# A nanobody against a BEN domain-containing protein

The target is a BEN domain-containing protein from Araneus ventricosus.

Target sequence: MKYRDLKKKYKLSKKNKEKVETENPDLVKIGQHLHIDKHRLALCRVTDFSKYTCDLMDVVFGRENLATSVLRGIKGTSKKVLDPNYVSDIQGHVACKFNVNVSLVRATMRNKLNSASKAVKCEKMQ

Starting nanobody, numbered sequentially along the chain: DVQLQASGGGSVQAGGSLRLSCVASQNIFSGSVTGWYRQVPGSQRERVALILDDATDYAGSVEGRFTISRDNAKNSIYLQMNNLKPEDSAVYYCRAYGSDDYWGQGTQVTVSS

Predicted starting complex, target first:
Amino acid sequence: MKYRDLKKKYKLSKKNKEKVETENPDLVKIGQHLHIDKHRLALCRVTDFSKYTCDLMDVVFGRENLATSVLRGIKGTSKKVLDPNYVSDIQGHVACKFNVNVSLVRATMRNKLNSASKAVKCEKMQ
Amino acid sequence: DVQLQASGGGSVQAGGSLRLSCVASQNIFSGSVTGWYRQVPGSQRERVALILDDATDYAGSVEGRFTISRDNAKNSIYLQMNNLKPEDSAVYYCRAYGSDDYWGQGTQVTVSS
Repeated sequence: MKYRDLKKKYKLSKKNKEKVETENPDLVKIGQHLHIDKHRLALCRVTDFSKYTCDLMDVVFGRENLATSVLRGIKGTSKKVLDPNYVSDIQGHVACKFNVNVSLVRATMRNKLNSASKAVKCEKMQ
Repeated sequence: DVQLQASGGGSVQAGGSLRLSCVASQNIFSGSVTGWYRQVPGSQRERVALILDDATDYAGSVEGRFTISRDNAKNSIYLQMNNLKPEDSAVYYCRAYGSDDYWGQGTQVTVSS
């Protein structure tokens, strides 16, 4: 495959990707990486930043994944780390939307993870 | 049945200081976003300061002048208000977020020119 043929394939692939992203009216881009279904985003509670953060995390990651994951990996742990790009996108989005400190959003996300782990354990003990 | 009791309001001249206190009937402040709001008649309640763990957030109009703190042993949060201005005059409410929202009854702060 000649260089010009590879370059043409790259440009076409990039153009199709950009076209698909701009032509999908049901997706909303949040930050640099995150794309969310607009109807699921619209169901997130906007009454305060804490509820919005928790609902958004459920939409992006799902409750089961949240119950088994952490924000930052610790040496020797088997728990999964949430995608740091999505975590950063959520933090920046919420901080901007509600005009709150990013550190408060991050603390809220950490507490949501702790609560999700406890909730799953309670359900399994039924 | 969590009850929040706010106190420490009063009248001061501009440049003065006040310290608000909010006591909870149960241990609710250590695990929830908590803080202070204020309201001028005819307006909606405005966020003033929030705290969770070691993280804090302040409205731009009070940053550098107000300090929120928490004493988990006393089930209390505080708002130290320094260099008060007439625009700080309002009823101040404490709030605790959770599965239920809890509000204190409010304490009046009046700052004269």

All structures and binding effects described here are computed predictions, not measurements.

## CDR2 and its neighbours

The first mutant is L52V/Y97D, and its predicted binding is about the same as that of the starting design. In the binder's CDR2, Leu52 lies against the helical target residues Ala107, Thr108 and Asn111, whereas the shorter valine reaches Leu104 and Ala107. In CDR3, Tyr97 rests on target Asp48 and Ser50. An aspartate there forms a hydrogen bond with Ser50 and a salt bridge with Lys51, but brings its negative charge close to Asp48. Gains and losses may cancel, though neither replacement is tested alone. The starting design remains the parent sequence, the best so far and the basis for the next mutant.

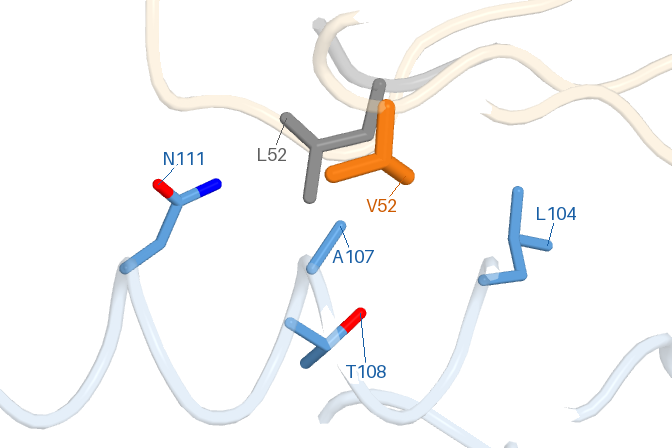
L52V beside target Leu104, Ala107, Thr108 and Asn111, with the old side chain in gray, the new one in orange and target residues in blue. Dashes in these pictures mark polar contacts in a single prediction; the discussion ignores those that don't recur across predictions.

Assessed next, V33L/L52Y is predicted to fall far short of the parent sequence. Binder Val33, in CDR1, normally touches target Phe49, while Leu52 meets the helix around Ala107. Both replacements add bulk, and the model finds no reliable way to seat the mutant on the target. Crowding is a plausible cause, but it cannot be assigned to either position, and both replacements are dropped.

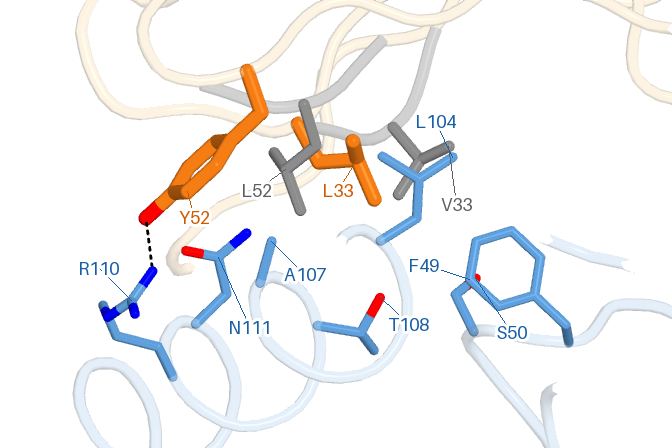
V33L/L52Y, with target residues including Phe49, Leu104, Ala107 and Asn111.

The L50H mutant is predicted to bind the target far worse. Leu50 of the binder's CDR2 sits against target Phe49 and Leu104, a hydrophobic pair well suited to an aliphatic side chain. With histidine, no dependable complex emerges. A flat, polar ring probably fits this greasy surface poorly and is costly to remove from water, so leucine stays.

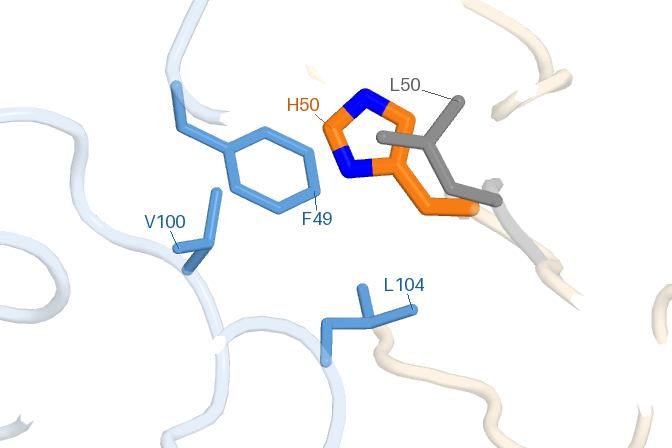
L50H, with target Phe49, Val100 and Leu104.

## The CDR3 loop

With S99D, predicted binding improves greatly. Binder Ser99 has no consistent contact with the target, and the aspartate only grazes target Arg45 and Lys51. Nearby, binder Tyr97 gains contact with target Phe49, and the backbone of binder Gly98 forms a hydrogen bond with Lys51. A negative charge near these basic residues may draw the loop into a better position, which would explain why so light a direct contact has so large an effect. This mutant becomes the parent sequence.

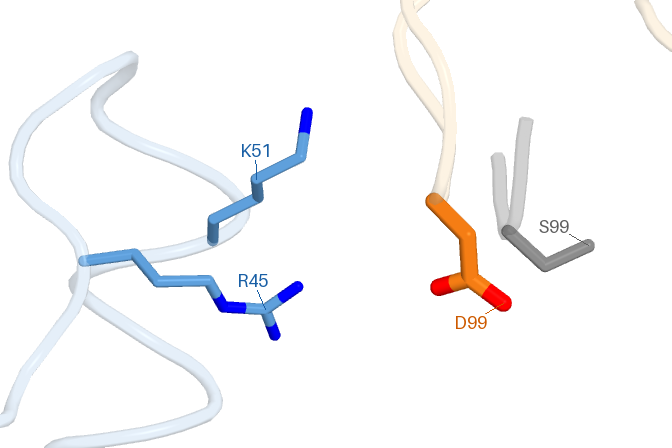
S99D, with target Arg45 and Lys51.

Mutant D101V is likely to bind much more loosely than the new parent sequence. Binder Asp101 forms a salt bridge with target Lys51 while lying close to the like charge of Asp48. Valine removes both the attraction and the repulsion, leaving only a faint touch on Lys51. The acid appears to be worth more than it costs, either through its charge or through its influence on the shape of the loop, and it is retained.

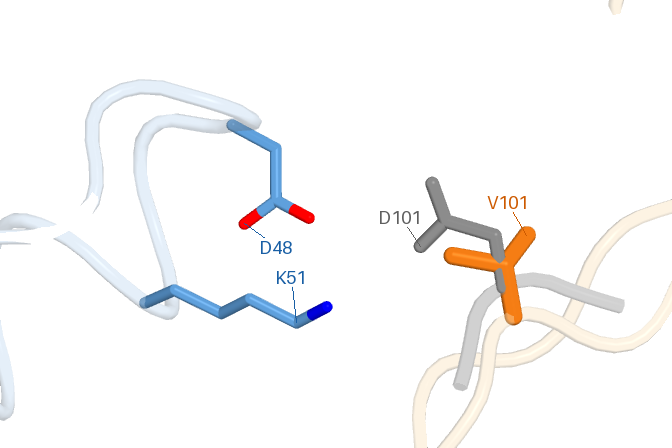
D101V, with target Asp48 and Lys51.

## CDR2 from position 52 to 57

The A55N replacement severely hurts predicted binding. Binder Ala55 sets its methyl group against Ser103 and Leu104 on the target helix. Asparagine is larger and more polar, and the mutant has no trustworthy modelled placement. The site probably offers too little room for an amide, so the parent sequence keeps its alanine.

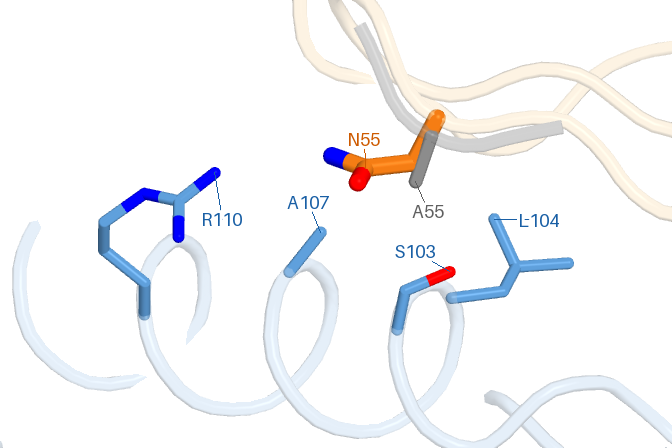
A55N, with target Ser103, Leu104, Ala107 and Arg110.

For D57E, the predicted consequence is a large loss of binding. Binder Asp57 lies against Asn101 in a target loop and forms a hydrogen bond with its backbone. Glutamate preserves these interactions and also touches target Val100 and Leu104, so the contacts do not explain the result. The longer, more flexible side chain may pay a conformational price to reach the same partner. Aspartate is kept.

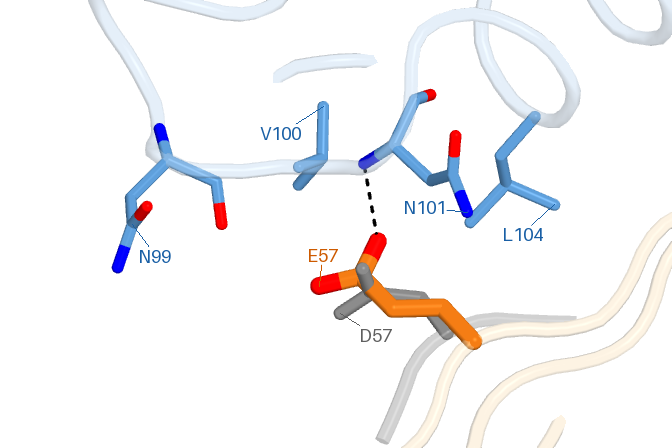
D57E, with target Asn99, Val100, Asn101 and Leu104.

When L52T/D99Y is assessed, it greatly underperforms the parent sequence in the predictions. The whole binder shifts on the target. Thr52 touches Leu104 in place of leucine's partners Ala107, Thr108 and Asn111, while Tyr99 leaves the neighbourhood of Arg45 and Lys51 for target Asn114, Ser115 and Lys118.

Binder Val33 moves from Phe49 to Leu104 and Ala107, binder Arg47 gains contact with Val100, and binder Ala55 loses its hold on the helix. The new contacts evidently fail to compensate for the old arrangement. Either the more polar residue at 52 or the exchange of an acid for a ring at 99 could be responsible, and neither is carried forward.

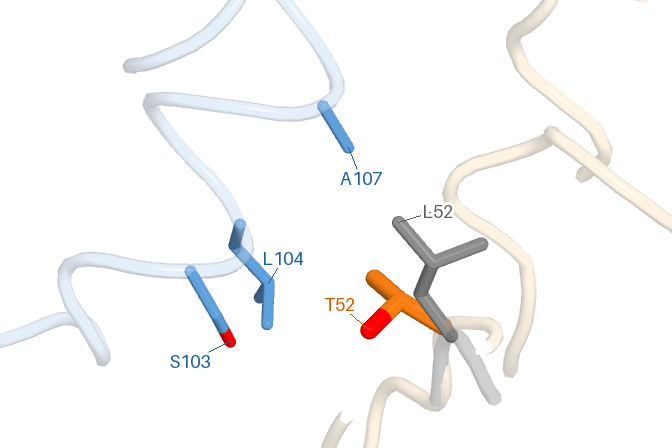
L52T, with the old binder laid onto the new pose beside target Ser103, Leu104 and Ala107.

## Contacts across the three loops

The R95W/D99G mutant is expected to bind far worse. In the parent sequence, CDR3 residue Arg95 forms a salt bridge with target Asp48, and Asp99 lies near target Arg45 and Lys51. The mutant gives up both charges for a bulky indole and a flexible glycine, and its position on the target becomes uncertain. Lost charge pairing, crowding and a looser loop are all possible causes. Both replacements are discarded.

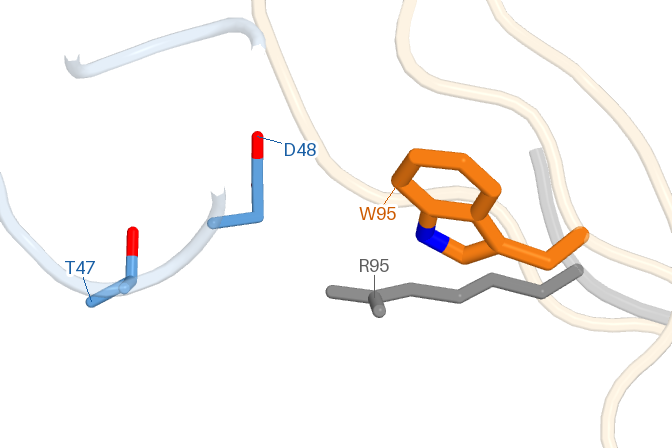
R95W, with target Thr47 and Asp48.

With T34M/L52I, predicted binding improves. Binder position 34, in CDR1, makes no lasting target contact as either threonine or methionine. Ile52 keeps leucine's contacts with target Ala107 and Thr108 and trades Asn111 for the more hydrophobic Leu104, which binder Asp57 now touches as well.

Isoleucine's branching may suit this helix better, although an indirect effect of Met34 could equally contribute. Binder Asp101 moves away from both Asp48 and Lys51, so its salt bridge is apparently not essential in this setting. Both replacements enter the parent sequence.

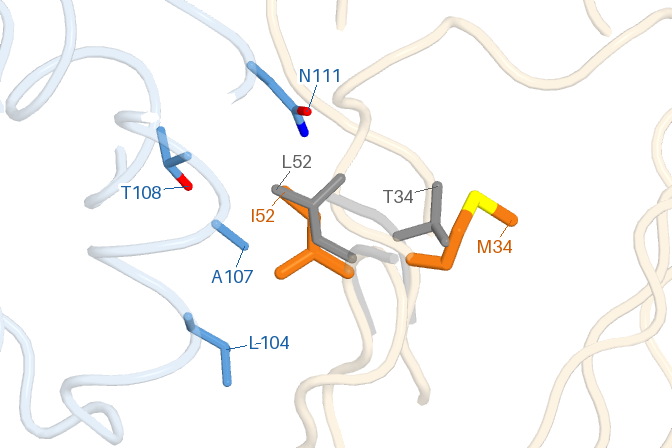
T34M/L52I, with target Leu104, Ala107, Thr108 and Asn111.

Mutant A55F/G98Q is likely to be a far looser binder than the parent sequence. Binder Ala55 fits against target Ser103 and Leu104, and binder Gly98 bonds through its backbone to Lys51. Enlarging both leaves the model without a credible complex. Phenylalanine may crowd the helix, as inferred for asparagine, and glutamine may disfavor a backbone shape available to glycine. Their effects cannot be separated, and neither is kept.

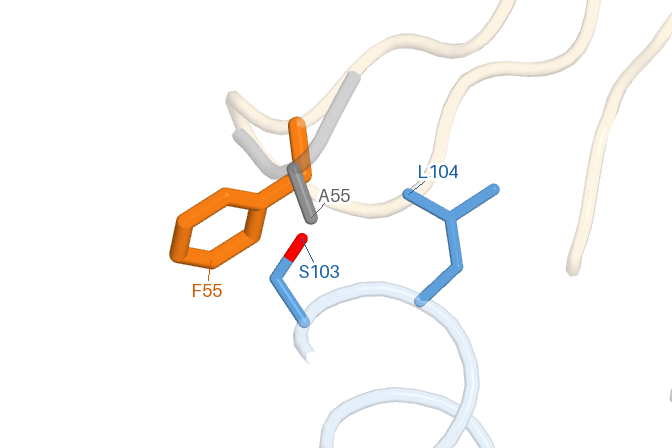
A55F, with target Ser103 and Leu104.

The Y97F replacement helps predicted binding. The binder's phenylalanine covers the same target residues as tyrosine, namely Asp48, Phe49 and Ser50, and binder Asp101 returns to the vicinity of Asp48. These contacts do not account for the gain. One possibility is that the ring does the useful work, while the hydroxyl sheds water without finding a good partner. Phe97 joins the parent sequence.

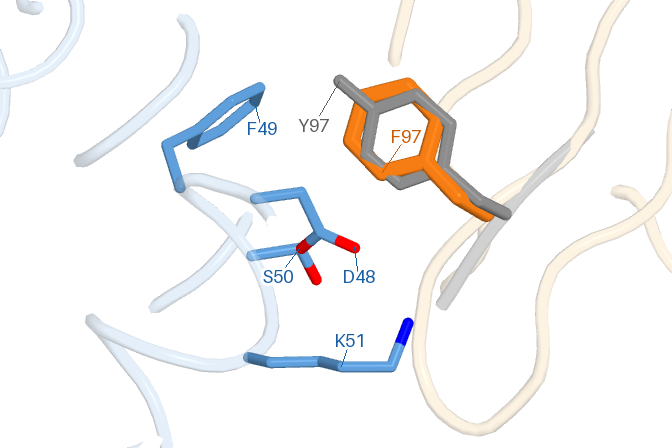
Y97F, with target Asp48, Phe49, Ser50 and Lys51.

For V33M, the prediction is that binding worsens sharply. Binder Val33 provides a compact contact with target Phe49, and with methionine the model cannot settle on a binding arrangement. Both side chains are hydrophobic, so length or shape is the likelier problem. That reading also fits the earlier double mutant containing Leu33. Valine stays.

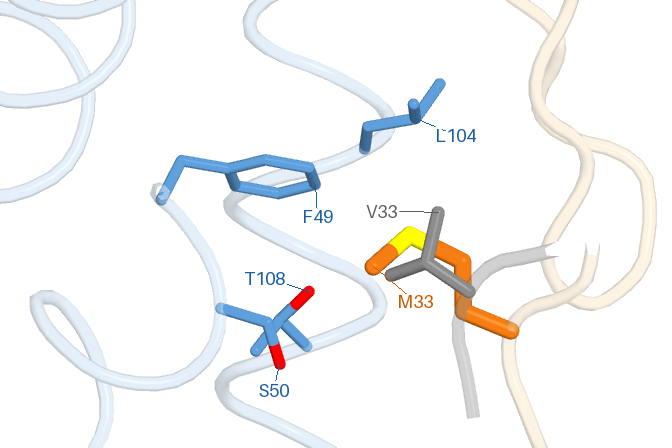
V33M, with target Phe49, Ser50, Leu104 and Thr108.

## Around target Asp48, Lys51 and Ser103

On assessment, D100E is predicted to perform much like the parent sequence. Binder Asp100, in CDR3, forms a backbone hydrogen bond with target Lys51. Glutamate has no persistent contact, but neighbouring binder Asp101 regains its salt bridge with that lysine. The loop keeps its charge and seems to exchange one interaction for another. The parent sequence is unchanged.

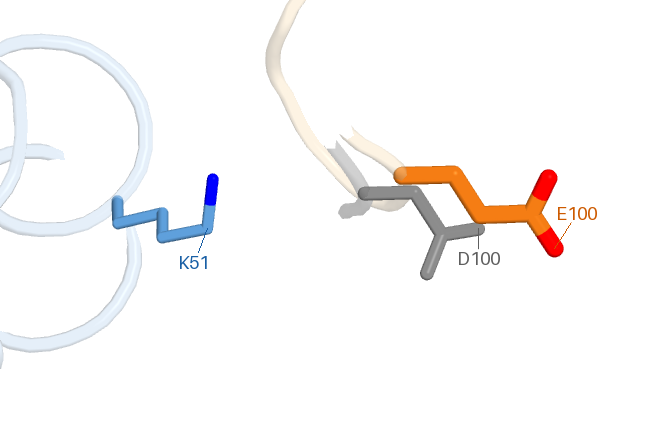
D100E, with target Lys51.

The R95S mutant is predicted to bind the target worse. Binder Arg95 by now only brushes target Asp48, and serine makes no regular contact. Binder Phe97 also loses its contacts with target Phe49 and Ser50, and a restored salt bridge between binder Asp101 and Lys51 does not make up the difference. Arginine may help to position the aromatic ring as well as offset the charge of Asp48, and it is retained.

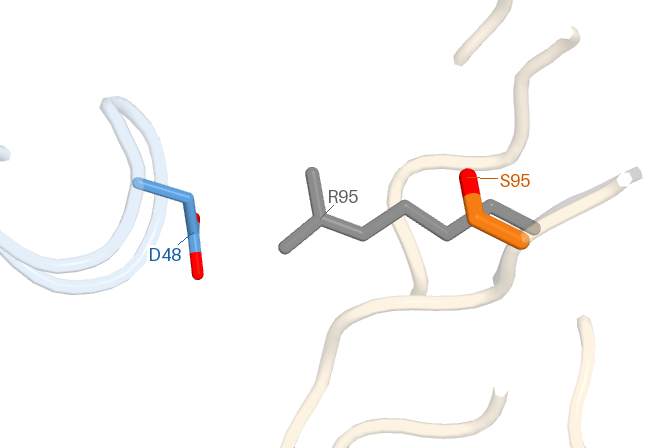
R95S, with target Asp48.

With A55G, predicted binding weakens. Without the methyl group, binder position 55 scarcely reaches target Ser103 and Leu104. Binder Asp54 gains a salt bridge with target Arg110, and the backbone hydrogen bond of binder Thr56 moves from target Asn101 to Ser103. Lost packing and greater flexibility probably outweigh the new ion pair. Alanine stays, apparently large enough to touch the helix without crowding it.

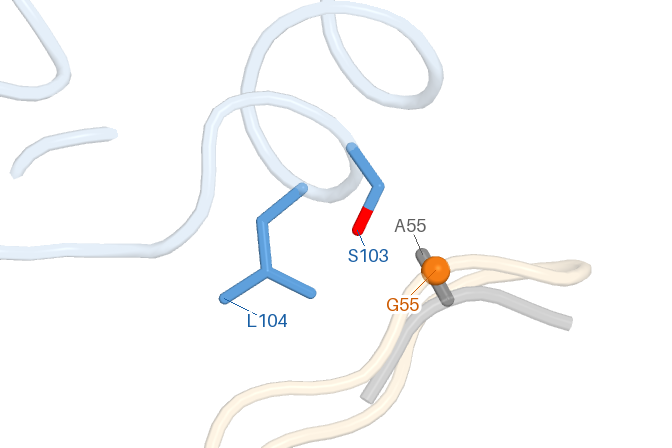
A55G, with target Ser103 and Leu104.

## What the target favors

The best design overall carries T34M/L52I/Y97F/S99D. It is predicted to bind far better than the starting nanobody, and its interface is modelled with confidence.

Final sequence: DVQLQASGGGSVQAGGSLRLSCVASQNIFSGSVMGWYRQVPGSQRERVALIIDDATDYAGSVEGRFTISRDNAKNSIYLQMNNLKPEDSAVYYCRAFGDDDYWGQGTQVTVSS

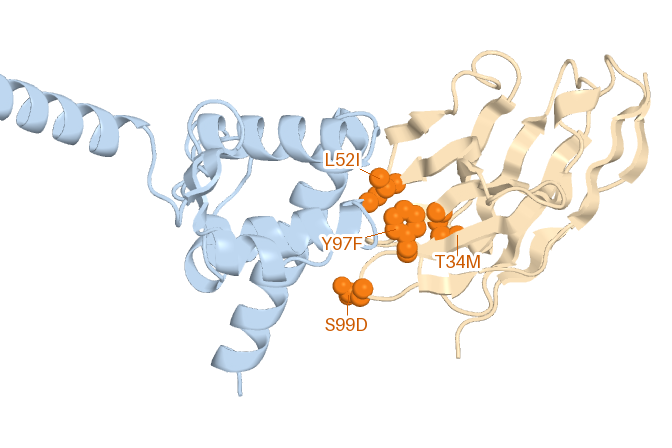
The whole final complex, with the target in pale blue, the binder in pale orange and the side chains that differ from the start as orange spheres.

The predictions favor closely fitted hydrophobic side chains against target Phe49, Leu104 and Ala107. On the binder, this means valine at 33, leucine at 50, alanine at 55 and an aliphatic residue at 52, where isoleucine does best in company with Met34. Phenylalanine is preferred to tyrosine at 97, over target Asp48, Phe49 and Ser50.

Near target Arg45 and Lys51, the predictions favor an acidic CDR3, with aspartate at 99 and 101 and either acid at 100. Binder Gly98 and Asp100 bond to Lys51 through their backbones, and Arg95 is worth keeping despite its slight direct contact. Binder Thr56 and the short acid Asp57 hold target Asn101. Framework Arg47 bonds to the backbone of target Phe98 and Asn99, and binder Asp53 bonds to target Asn111, although positions 47, 53 and 56 are never varied.

The predictions argue against a longer side chain at 33 or 57, a polar ring at 50, anything larger or smaller than alanine at 55, and removal of the charges at 95 and 101. Extra contacts alone do not ensure better predicted binding to this target, which appears to reward side chains of the appropriate size and charge.